The target is a bacterial thioesterase domain-containing protein.

Target sequence: MRAMKHPYADLIGLRFEEQRPGYSRCVLKVGDKHRNPHGVTHGAVLYALADTGMGAALYPTLEPGQLCATIQITMNYFKPVVSGVVTCTTEVVNRGKAVAHLESRLFVGELLVATANGNYSIFRPKSGATLEKP

Starting nanobody sequence: QVQLQESGGGLVQPGGSLRLSCAASGFTSRVRQMYWVRQAPEKGLEWVSTINRDGDNKYYKDSVKGRFTVSRDNAKNTLYLQMNSLKPEDAAQYYCATHPRGTEKPFEYRGQGTQVTVSS

A model of the two together, with the target as the first chain:
């Protein structure tokens, strides 16, 4: 269900355009709150698109009772982003039993501005490790 | 440029089977994740299935899981959808789709489609 609250996505204006098993498309319109002191989009904003996009692409592939978590993401920044809409598309390249490998590409229009690759763990929480905290 | 051509549609009775094919040309399909999508009259495009570039990760819409099987033959640059236990609600134009550059909106890069009709 898509009723899950996304506080950080809401804070930075990250929106999900498409999410299905093995694929996601996330977008963010660059505004003043995203810019560093030199007027370009902070690299952390592009990281947030990739990290969120990878989770969004992987989560629908999980079986009931499975969770996933980021192991690592490597970002490659090619171009500064001053304005416009950043689009991040993500594919699950390989989904193993315990580890998935993902690739994201980030664009402004048709200009490739960054890429990412990442690895995520897939696991089942222990039966005694419930989500008891409010 | 990538070109996609679907085939194998037709008329079947409920409970019948069809095998759809999608021939890809202009690239090696092994570098891209591929999709099956469908569109019934007066409805939007509906995702049906995804297969990763190597063909060993496969995903299905819940309503077709267990009845449909996606596969690919990368030596022939061909994607398949085996559809069993067909129901009237499966009747639609079926398309294969991909993201050759990664800038495409979902399912914009697809073939012309092949019609599946399930007689009531």
């Amino acid at each position: 269900m898509r009723a899950m609250k996304h506080p950080y996505a809401d804070l930075i204006g990250l929106r999900f355009e498409e999410q299905r098993p093995g694929y996601s498309r996330c977008v963010l319109k660059v505004g003043d709150k995203h810019r560093n002191p030199h007027g370009v989009t902070h690299g952390a904003v592009l990281y947030a698109l990739a990290d969120t996009g990878m989770g969004a692409a992987l989560y629908p592939t999980l079986e009931p009772g499975q969770l996933c978590a980021t192991i690592q993401i490597t970002m490659n920044y090619f171009k500064p982003v001053v304005s416009g809409v950043v689009t991040c598309t993500t594919e699950v390249v390989n989904r193993g039993k315990a580890v998935a490998h993902l690739e994201s590409r980030l664009f402004v229009g048709e200009l490739l501005v960054a890429t990412a690759n990442g690895n995520y763990s897939i696991f089942r929480p222990k039966s005694g490790a419930t989500l008891e905290k409010p | 440029q990538v070109q996609l051509q679907e085939s194998g549609g037709g008329l079947v009775q409920p409970g019948g089977s069809l095998r759809l094919s999608c021939a890809a040309s202009g690239f090696t399909s092994r570098v891209r994740q591929m999709y099956w999508v469908r569109q019934a009259p007066e409805k939007g495009l509906e995702w049906v299935s995804t297969i990763n570039r190597d063909g060993d990760n496969k995903y299905y819409k819940d309503s077709v899981k267990g009845r449909f099987t996606v596969s690919r033959d990368n030596a022939k640059n061909t994607l398949y959808l085996q559809m069993n236990s067909l129901k009237p609600e499966d009747a639609a134009q079926y398309y294969c789709a991909t993201h050759p550059r990664g800038t495409e909106k979902p399912f914009e890069y697809r073939g012309q489609g092949t019609q599946v009709t399930v007689s009531s």

All structures and binding outcomes here are computed predictions, and none has been measured in the lab.

The first step mutates the nanobody's Thr103 to Ser in CDR3 (residues are numbered sequentially along each chain). The threonine makes a backbone hydrogen bond to target Arg25 and rests against target Phe107. The change is predicted to impair binding severely, leaving no reliable placement for the nanobody. Serine lacks only a methyl group, so that bit of packing may matter in this setting. The starting design remains the parent, the best design so far and the base for the next step.

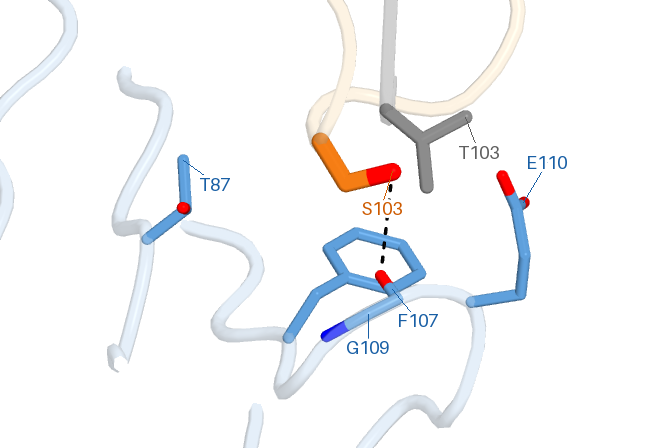
Thr103 to Ser, with the old side chain in gray, the new one in orange, and target Thr87, Phe107, Gly109 and Glu110 in blue. Only one of the repeated predictions is pictured each time, with dashes for its possible hydrogen bonds; some don't hold up in repeat predictions, and the text doesn't count them.

Step two changes the neighboring Gly102 to Glu. This glycine forms a backbone hydrogen bond with target Thr89. The variant is expected to be a much weaker binder, and its position on the target becomes uncertain. A loop lying this close to the surface probably has little room for a long, charged side chain.

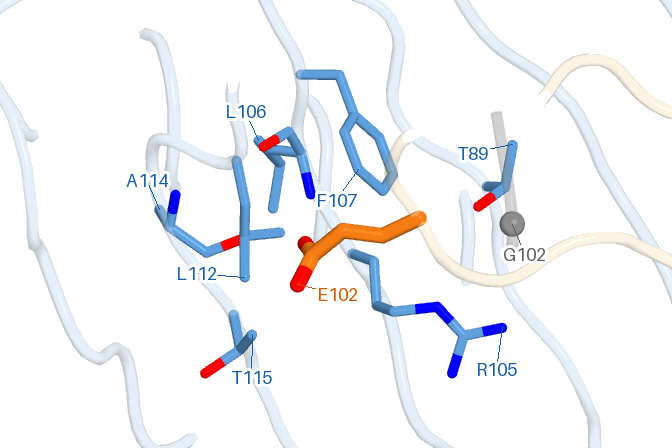
Gly102 to Glu, overlaid on the parent's pose near target Thr89, Arg105 and Phe107.

Step three combines Gly102 to Glu with Asp56 to Asn in CDR2, where the aspartate only grazes target Asn94. The pair is predicted to diminish binding. Again no dependable pose emerges, so contacts cannot explain why the setback is milder than with Glu102 alone.

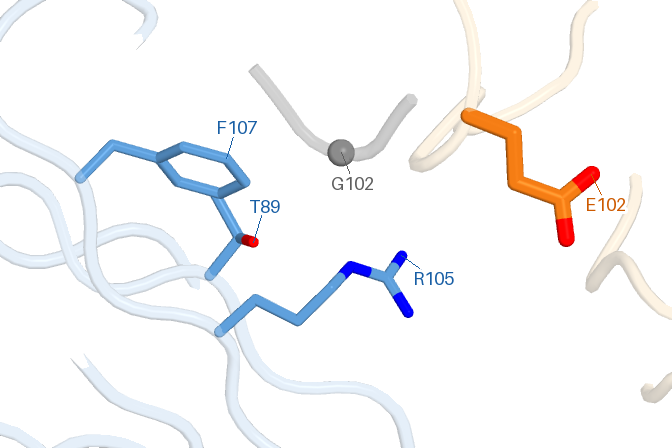
Gly102 to Glu, superimposed on the parent's pose beside target Thr89, Arg105 and Phe107.

Step four makes two CDR3 mutations, His99 to Trp and Lys105 to Trp. The histidine lies against target Tyr23, while the lysine just brushes target Arg25. Together they are predicted to impair binding greatly, and the model cannot settle on a complex. Two bulky rings may be more than the loop can accommodate, though either could be responsible.

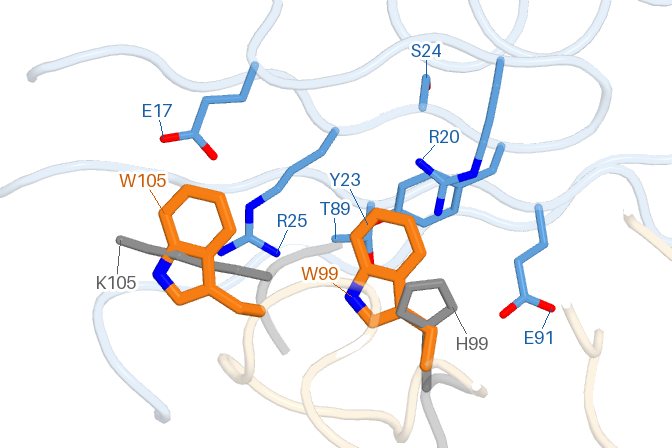
His99 to Trp and Lys105 to Trp, overlaid on the parent's pose near target Arg20, Tyr23 and Arg25.

Step five pairs Asn57 to Asp in CDR2 with Phe107 to Trp in CDR3. The asparagine sits against target Arg95 and hydrogen bonds to its backbone, and the nanobody's phenylalanine leans on target Arg20. The result is expected to be a far weaker binder, with no trustworthy pose. Aspartate's side chain cannot donate a hydrogen bond as asparagine's can, and tryptophan needs extra room, so either change might disturb the fit.

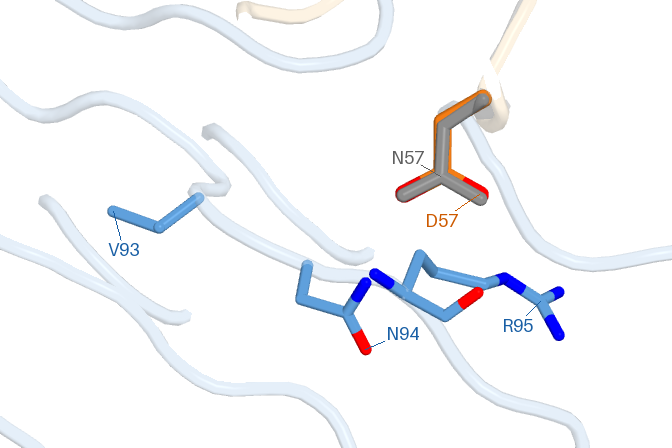
Asn57 to Asp, placed on the parent's pose with target Val93, Asn94 and Arg95.

Step six tries His99 to Gly and Lys105 to Ser, at the nanobody positions that meet target Tyr23 and skim target Arg25. This is predicted to diminish binding sharply, and the binding geometry is left unresolved. Losing the histidine ring or loosening the loop could account for it, but this step cannot separate the two mutations.

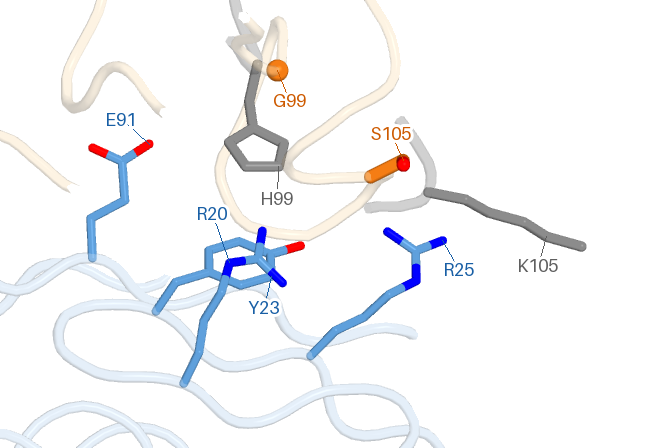
His99 to Gly and Lys105 to Ser, overlaid on the parent's pose with target Arg20, Tyr23, Arg25 and Glu91.

Step seven joins Tyr35 to Glu in CDR1 with Thr103 to Ser. The tyrosine contacts target Tyr23, and the threonine engages target Arg25 and Phe107. The combination is predicted to boost binding greatly, and it becomes the new parent.

Glu35 now lies against target Arg20 and forms a salt bridge with it, while Ser103 only grazes target Arg25. The nanobody gains hydrogen bonds from His99 to target Arg20 and from the Pro100 backbone to target Arg105. It loses those from Gln33 to target Gly22 and from Gly102 to target Thr89. Only Glu35 distinguishes this variant from the one in step one, so pairing an acid with target Arg20 is the likely source of the gain. Whether Glu35 would do as well alongside Thr103 is untested.

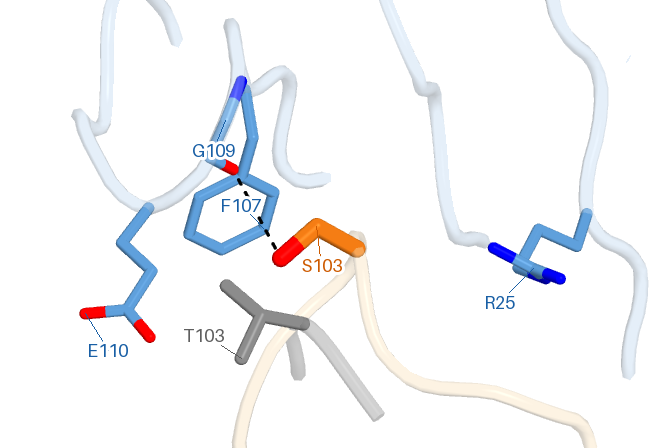
Thr103 to Ser, shown with target Arg25, Phe107, Gly109 and Glu110.

Step eight takes the new parent and mutates Glu104 to Pro in CDR3. The glutamate makes a backbone hydrogen bond to target Arg25. This variant is expected to be a weaker binder. Proline settles against target Thr87 and Phe107 instead, and contacts shift widely: nanobody Arg32 replaces Arg53 as the salt bridge partner of target Glu103, nanobody Lys105 pairs with target Glu110, and nanobody Pro106 leaves target Glu18. Proline's rigid backbone may reshape the loop at a cost the new contacts do not repay.

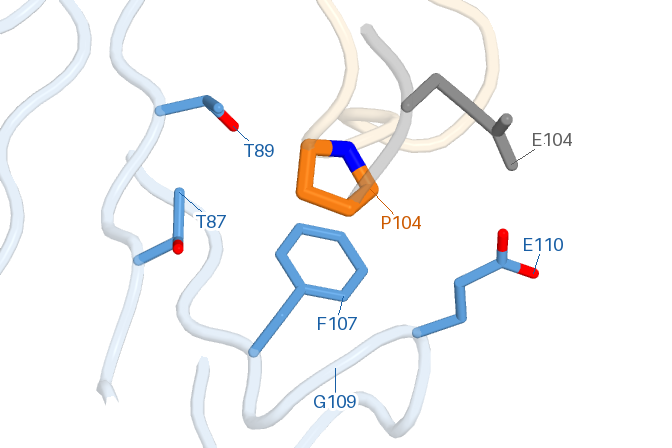
Glu104 to Pro near target Thr87, Phe107 and Glu110, with the parent overlaid on the new pose.

Step nine changes Val31 to Asp, at a CDR1 position with no lasting target contact. The mutation is predicted to impair binding. Aspartate finds no partner either, and nanobody Arg32 moves away from the similarly charged target Arg105. That would ordinarily seem helpful, so the contacts do not explain the result.

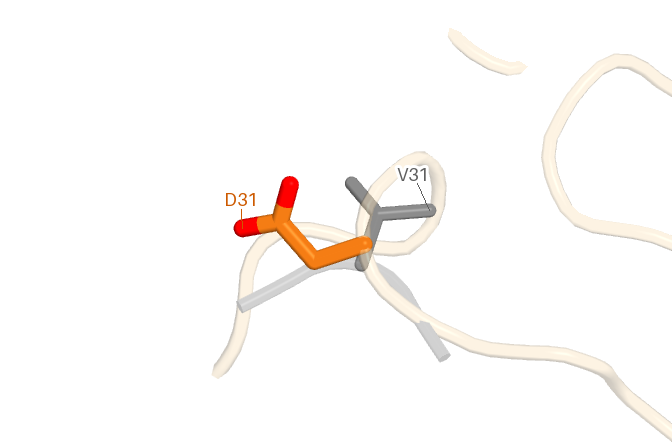
Val31 to Asp, with no target residue near enough to show.

Step ten brings Arg30 to Ser in CDR1 together with Asp56 to Asn. The arginine has no consistent contact with the target, while in this parent the aspartate hydrogen bonds to target Asn94. A weaker binder is expected. Asn56 keeps that bond, but nanobody Pro100 loses its backbone bond to target Arg105, and nanobody Arg101 replaces Arg32 as the positive charge near that same arginine. These indirect shifts may contribute, though neither mutation can be singled out.

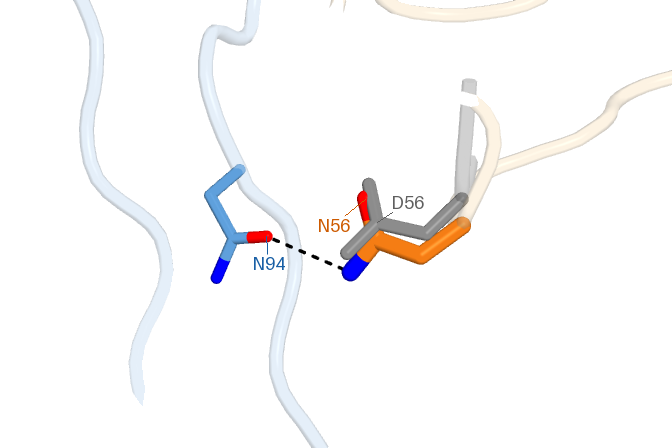
Asp56 to Asn beside target Asn94.

Step eleven mutates Pro106 to Glu in CDR3, where the proline rests on target Glu18. The swap is predicted to diminish binding. The new glutamate makes only glancing contact with target Arg25, and the backbone hydrogen bonds from nanobody Pro100 and Glu104 disappear. Proline probably helps hold the loop's shape, and an acid may be unwelcome near target Glu18.

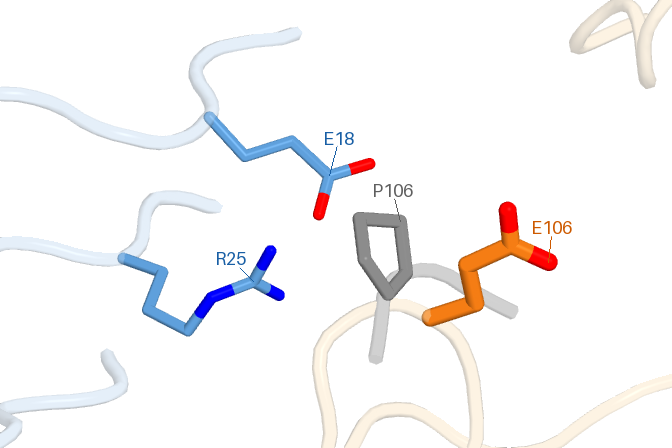
Pro106 to Glu with target Glu18 and Arg25.

Step twelve makes two CDR2 mutations, Arg53 to Tyr and Tyr59 to Lys. The arginine forms salt bridges with target Glu91 and Glu103 and touches target Val93, while Tyr59 lies against target Pro21 and Thr61. The variant is expected to be a much weaker binder and cannot be placed reliably. It gives up both charge pairing and aromatic packing, and either loss could be decisive.

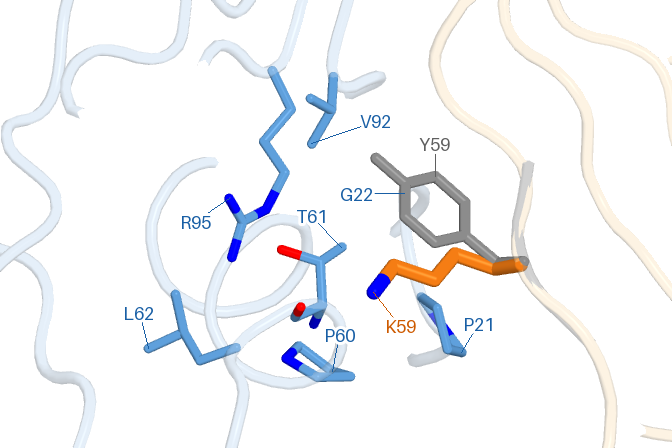
Tyr59 to Lys, superimposed on the parent's pose near target Pro21, Gly22 and Thr61.

Step thirteen changes Glu108 to Ala, at a CDR3 position with no lasting target contact. This is predicted to improve binding, and the variant takes over as parent. Alanine makes no stable contact either. Elsewhere, nanobody Gln33 regains its hydrogen bond to the backbone of target Gly22, while nanobody His99 and Pro100 lose their hydrogen bonds to the target. That trade does not clearly explain the gain, which may come indirectly from the loop's shape or charge.

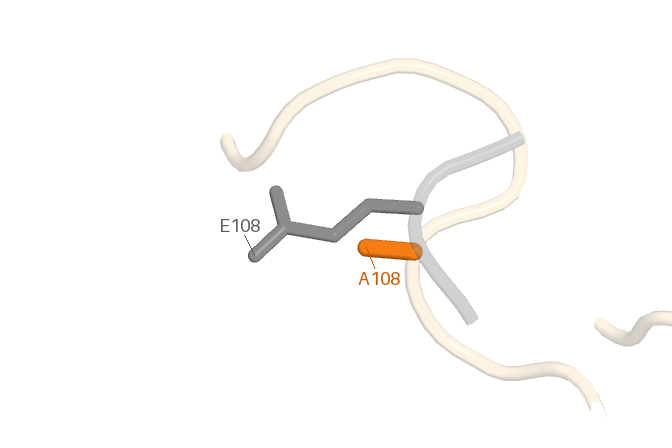
Glu108 to Ala, with no target residue near enough to show.

Step fourteen mutates the nanobody's Tyr59 to His. In this parent, the tyrosine spans target Pro21, Gly22 and Thr61. The mutation is predicted to impair binding severely, and no convincing pose remains. Histidine's smaller, more polar ring probably covers this patch poorly, a shortcoming that lysine may have shared in step twelve.

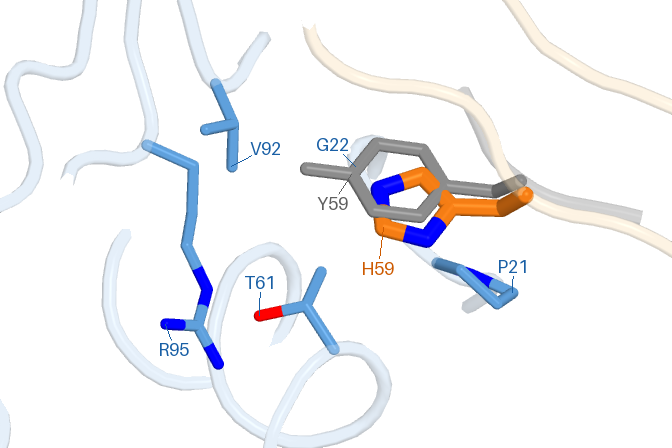
Tyr59 to His among target Pro21, Gly22, Thr61, Val92 and Arg95.

Step fifteen combines Gln33 to Leu in CDR1 with Glu104 to Pro. The glutamine hydrogen bonds to the backbone of target Gly22 and touches target Glu91, while the glutamate now sits near another negative charge, target Glu110. The pair is predicted to diminish binding. Leucine keeps the Glu91 contact but cannot make the hydrogen bond, and proline nestles against target Thr87, Phe107 and Glu110. As in step eight, nanobody Lys105 pairs with target Glu110 and nanobody Pro106 leaves target Glu18. The lost bond, the rearranged loop or both could be responsible.

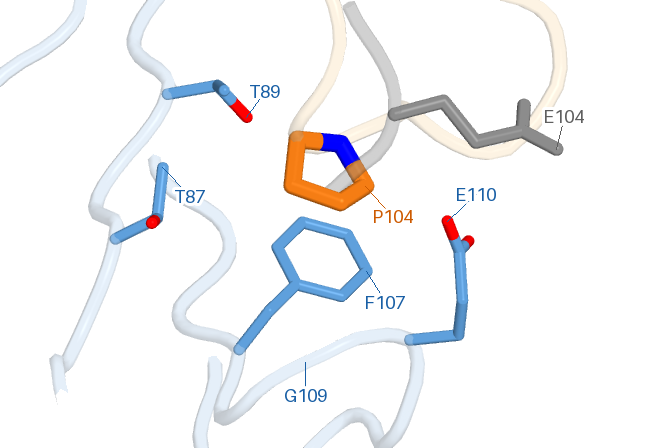
Glu104 to Pro beside target Thr87, Phe107 and Glu110, with the parent superimposed on the variant's pose.

Step sixteen tests His99 to Gly alone, at the CDR3 position facing target Tyr23. A far weaker binder is expected. Glycine has no lasting hold on the target, nanobody Pro100 moves against Tyr23 in its place, and nanobody Gln33 loses its bond to target Gly22. The histidine ring appears to provide packing and loop support that its neighbor cannot replace, which would also fit step six.

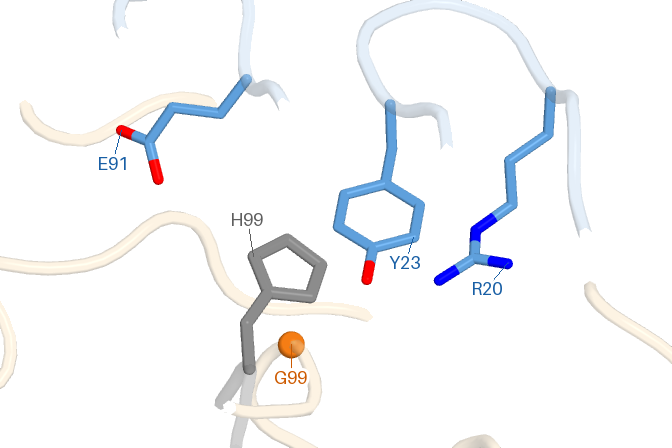
His99 to Gly with target Arg20, Tyr23 and Glu91.

Step seventeen changes Asn57 to Gln in CDR2. The asparagine lies along target Arg95 and hydrogen bonds to its backbone. The mutation is predicted to impair binding. Glutamine preserves both interactions, and nanobody Gly102 even adds a backbone hydrogen bond to target Arg25, so the contacts offer no explanation. The longer side chain may simply be harder to hold in place.

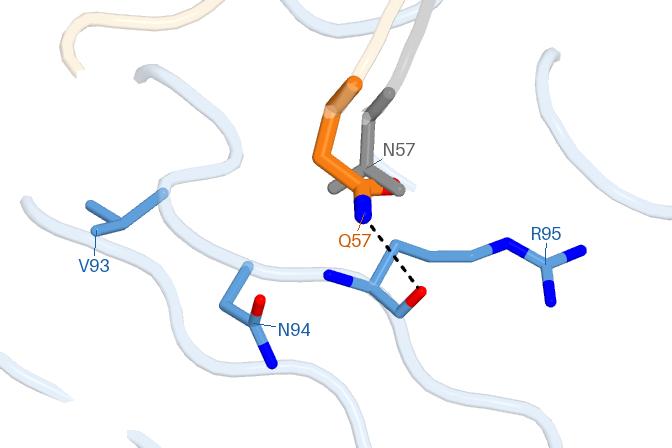
Asn57 to Gln alongside target Val93, Asn94 and Arg95.

The best design overall comes from step thirteen and carries Tyr35 to Glu, Thr103 to Ser and Glu108 to Ala. It is expected to be a much stronger binder than the starting nanobody, and its interface is modelled with confidence.

Final sequence: QVQLQESGGGLVQPGGSLRLSCAASGFTSRVRQMEWVRQAPEKGLEWVSTINRDGDNKYYKDSVKGRFTVSRDNAKNTLYLQMNSLKPEDAAQYYCATHPRGSEKPFAYRGQGTQVTVSS

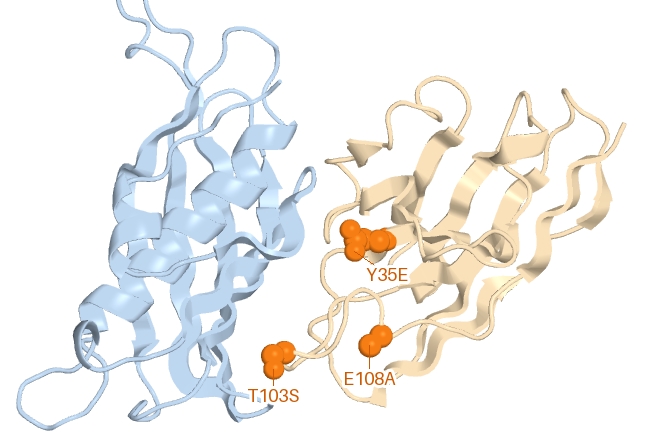
The whole final complex, with the target in pale blue, the nanobody in pale orange, and its mutated side chains Glu35, Ser103 and Ala108 as orange spheres.

Against this target, the predictions favor a binder that surrounds target Arg20, with an acid at nanobody position 35 to pair with its charge and the aromatic Trp47 and Phe107 to lie against it. They also favor two nearby nanobody rings: tyrosine at 59, over target Pro21, Gly22 and Thr61, and histidine at 99, against target Tyr23.

Polar side chains carry much of the remaining interface. The nanobody's short Asn52, Asp56 and Asn57 hydrogen bond along the target strand from Val93 to Arg95, and its Gln33 reaches the backbone of target Gly22. In CDR3, the predictions prefer proline at 106, against target Glu18, and alanine over glutamate at 108. Nanobody Ser103 ends up in a backbone-to-backbone hydrogen bond with target Gly109, but it is supported only in the company of Glu35.

On the nanobody, the predictions argue against acids at 31, 102 and 106, proline at 104, smaller side chains at 59 and 99, and a longer amide at 57. They favor keeping the existing rings and loop shape while matching the charge of target Arg20.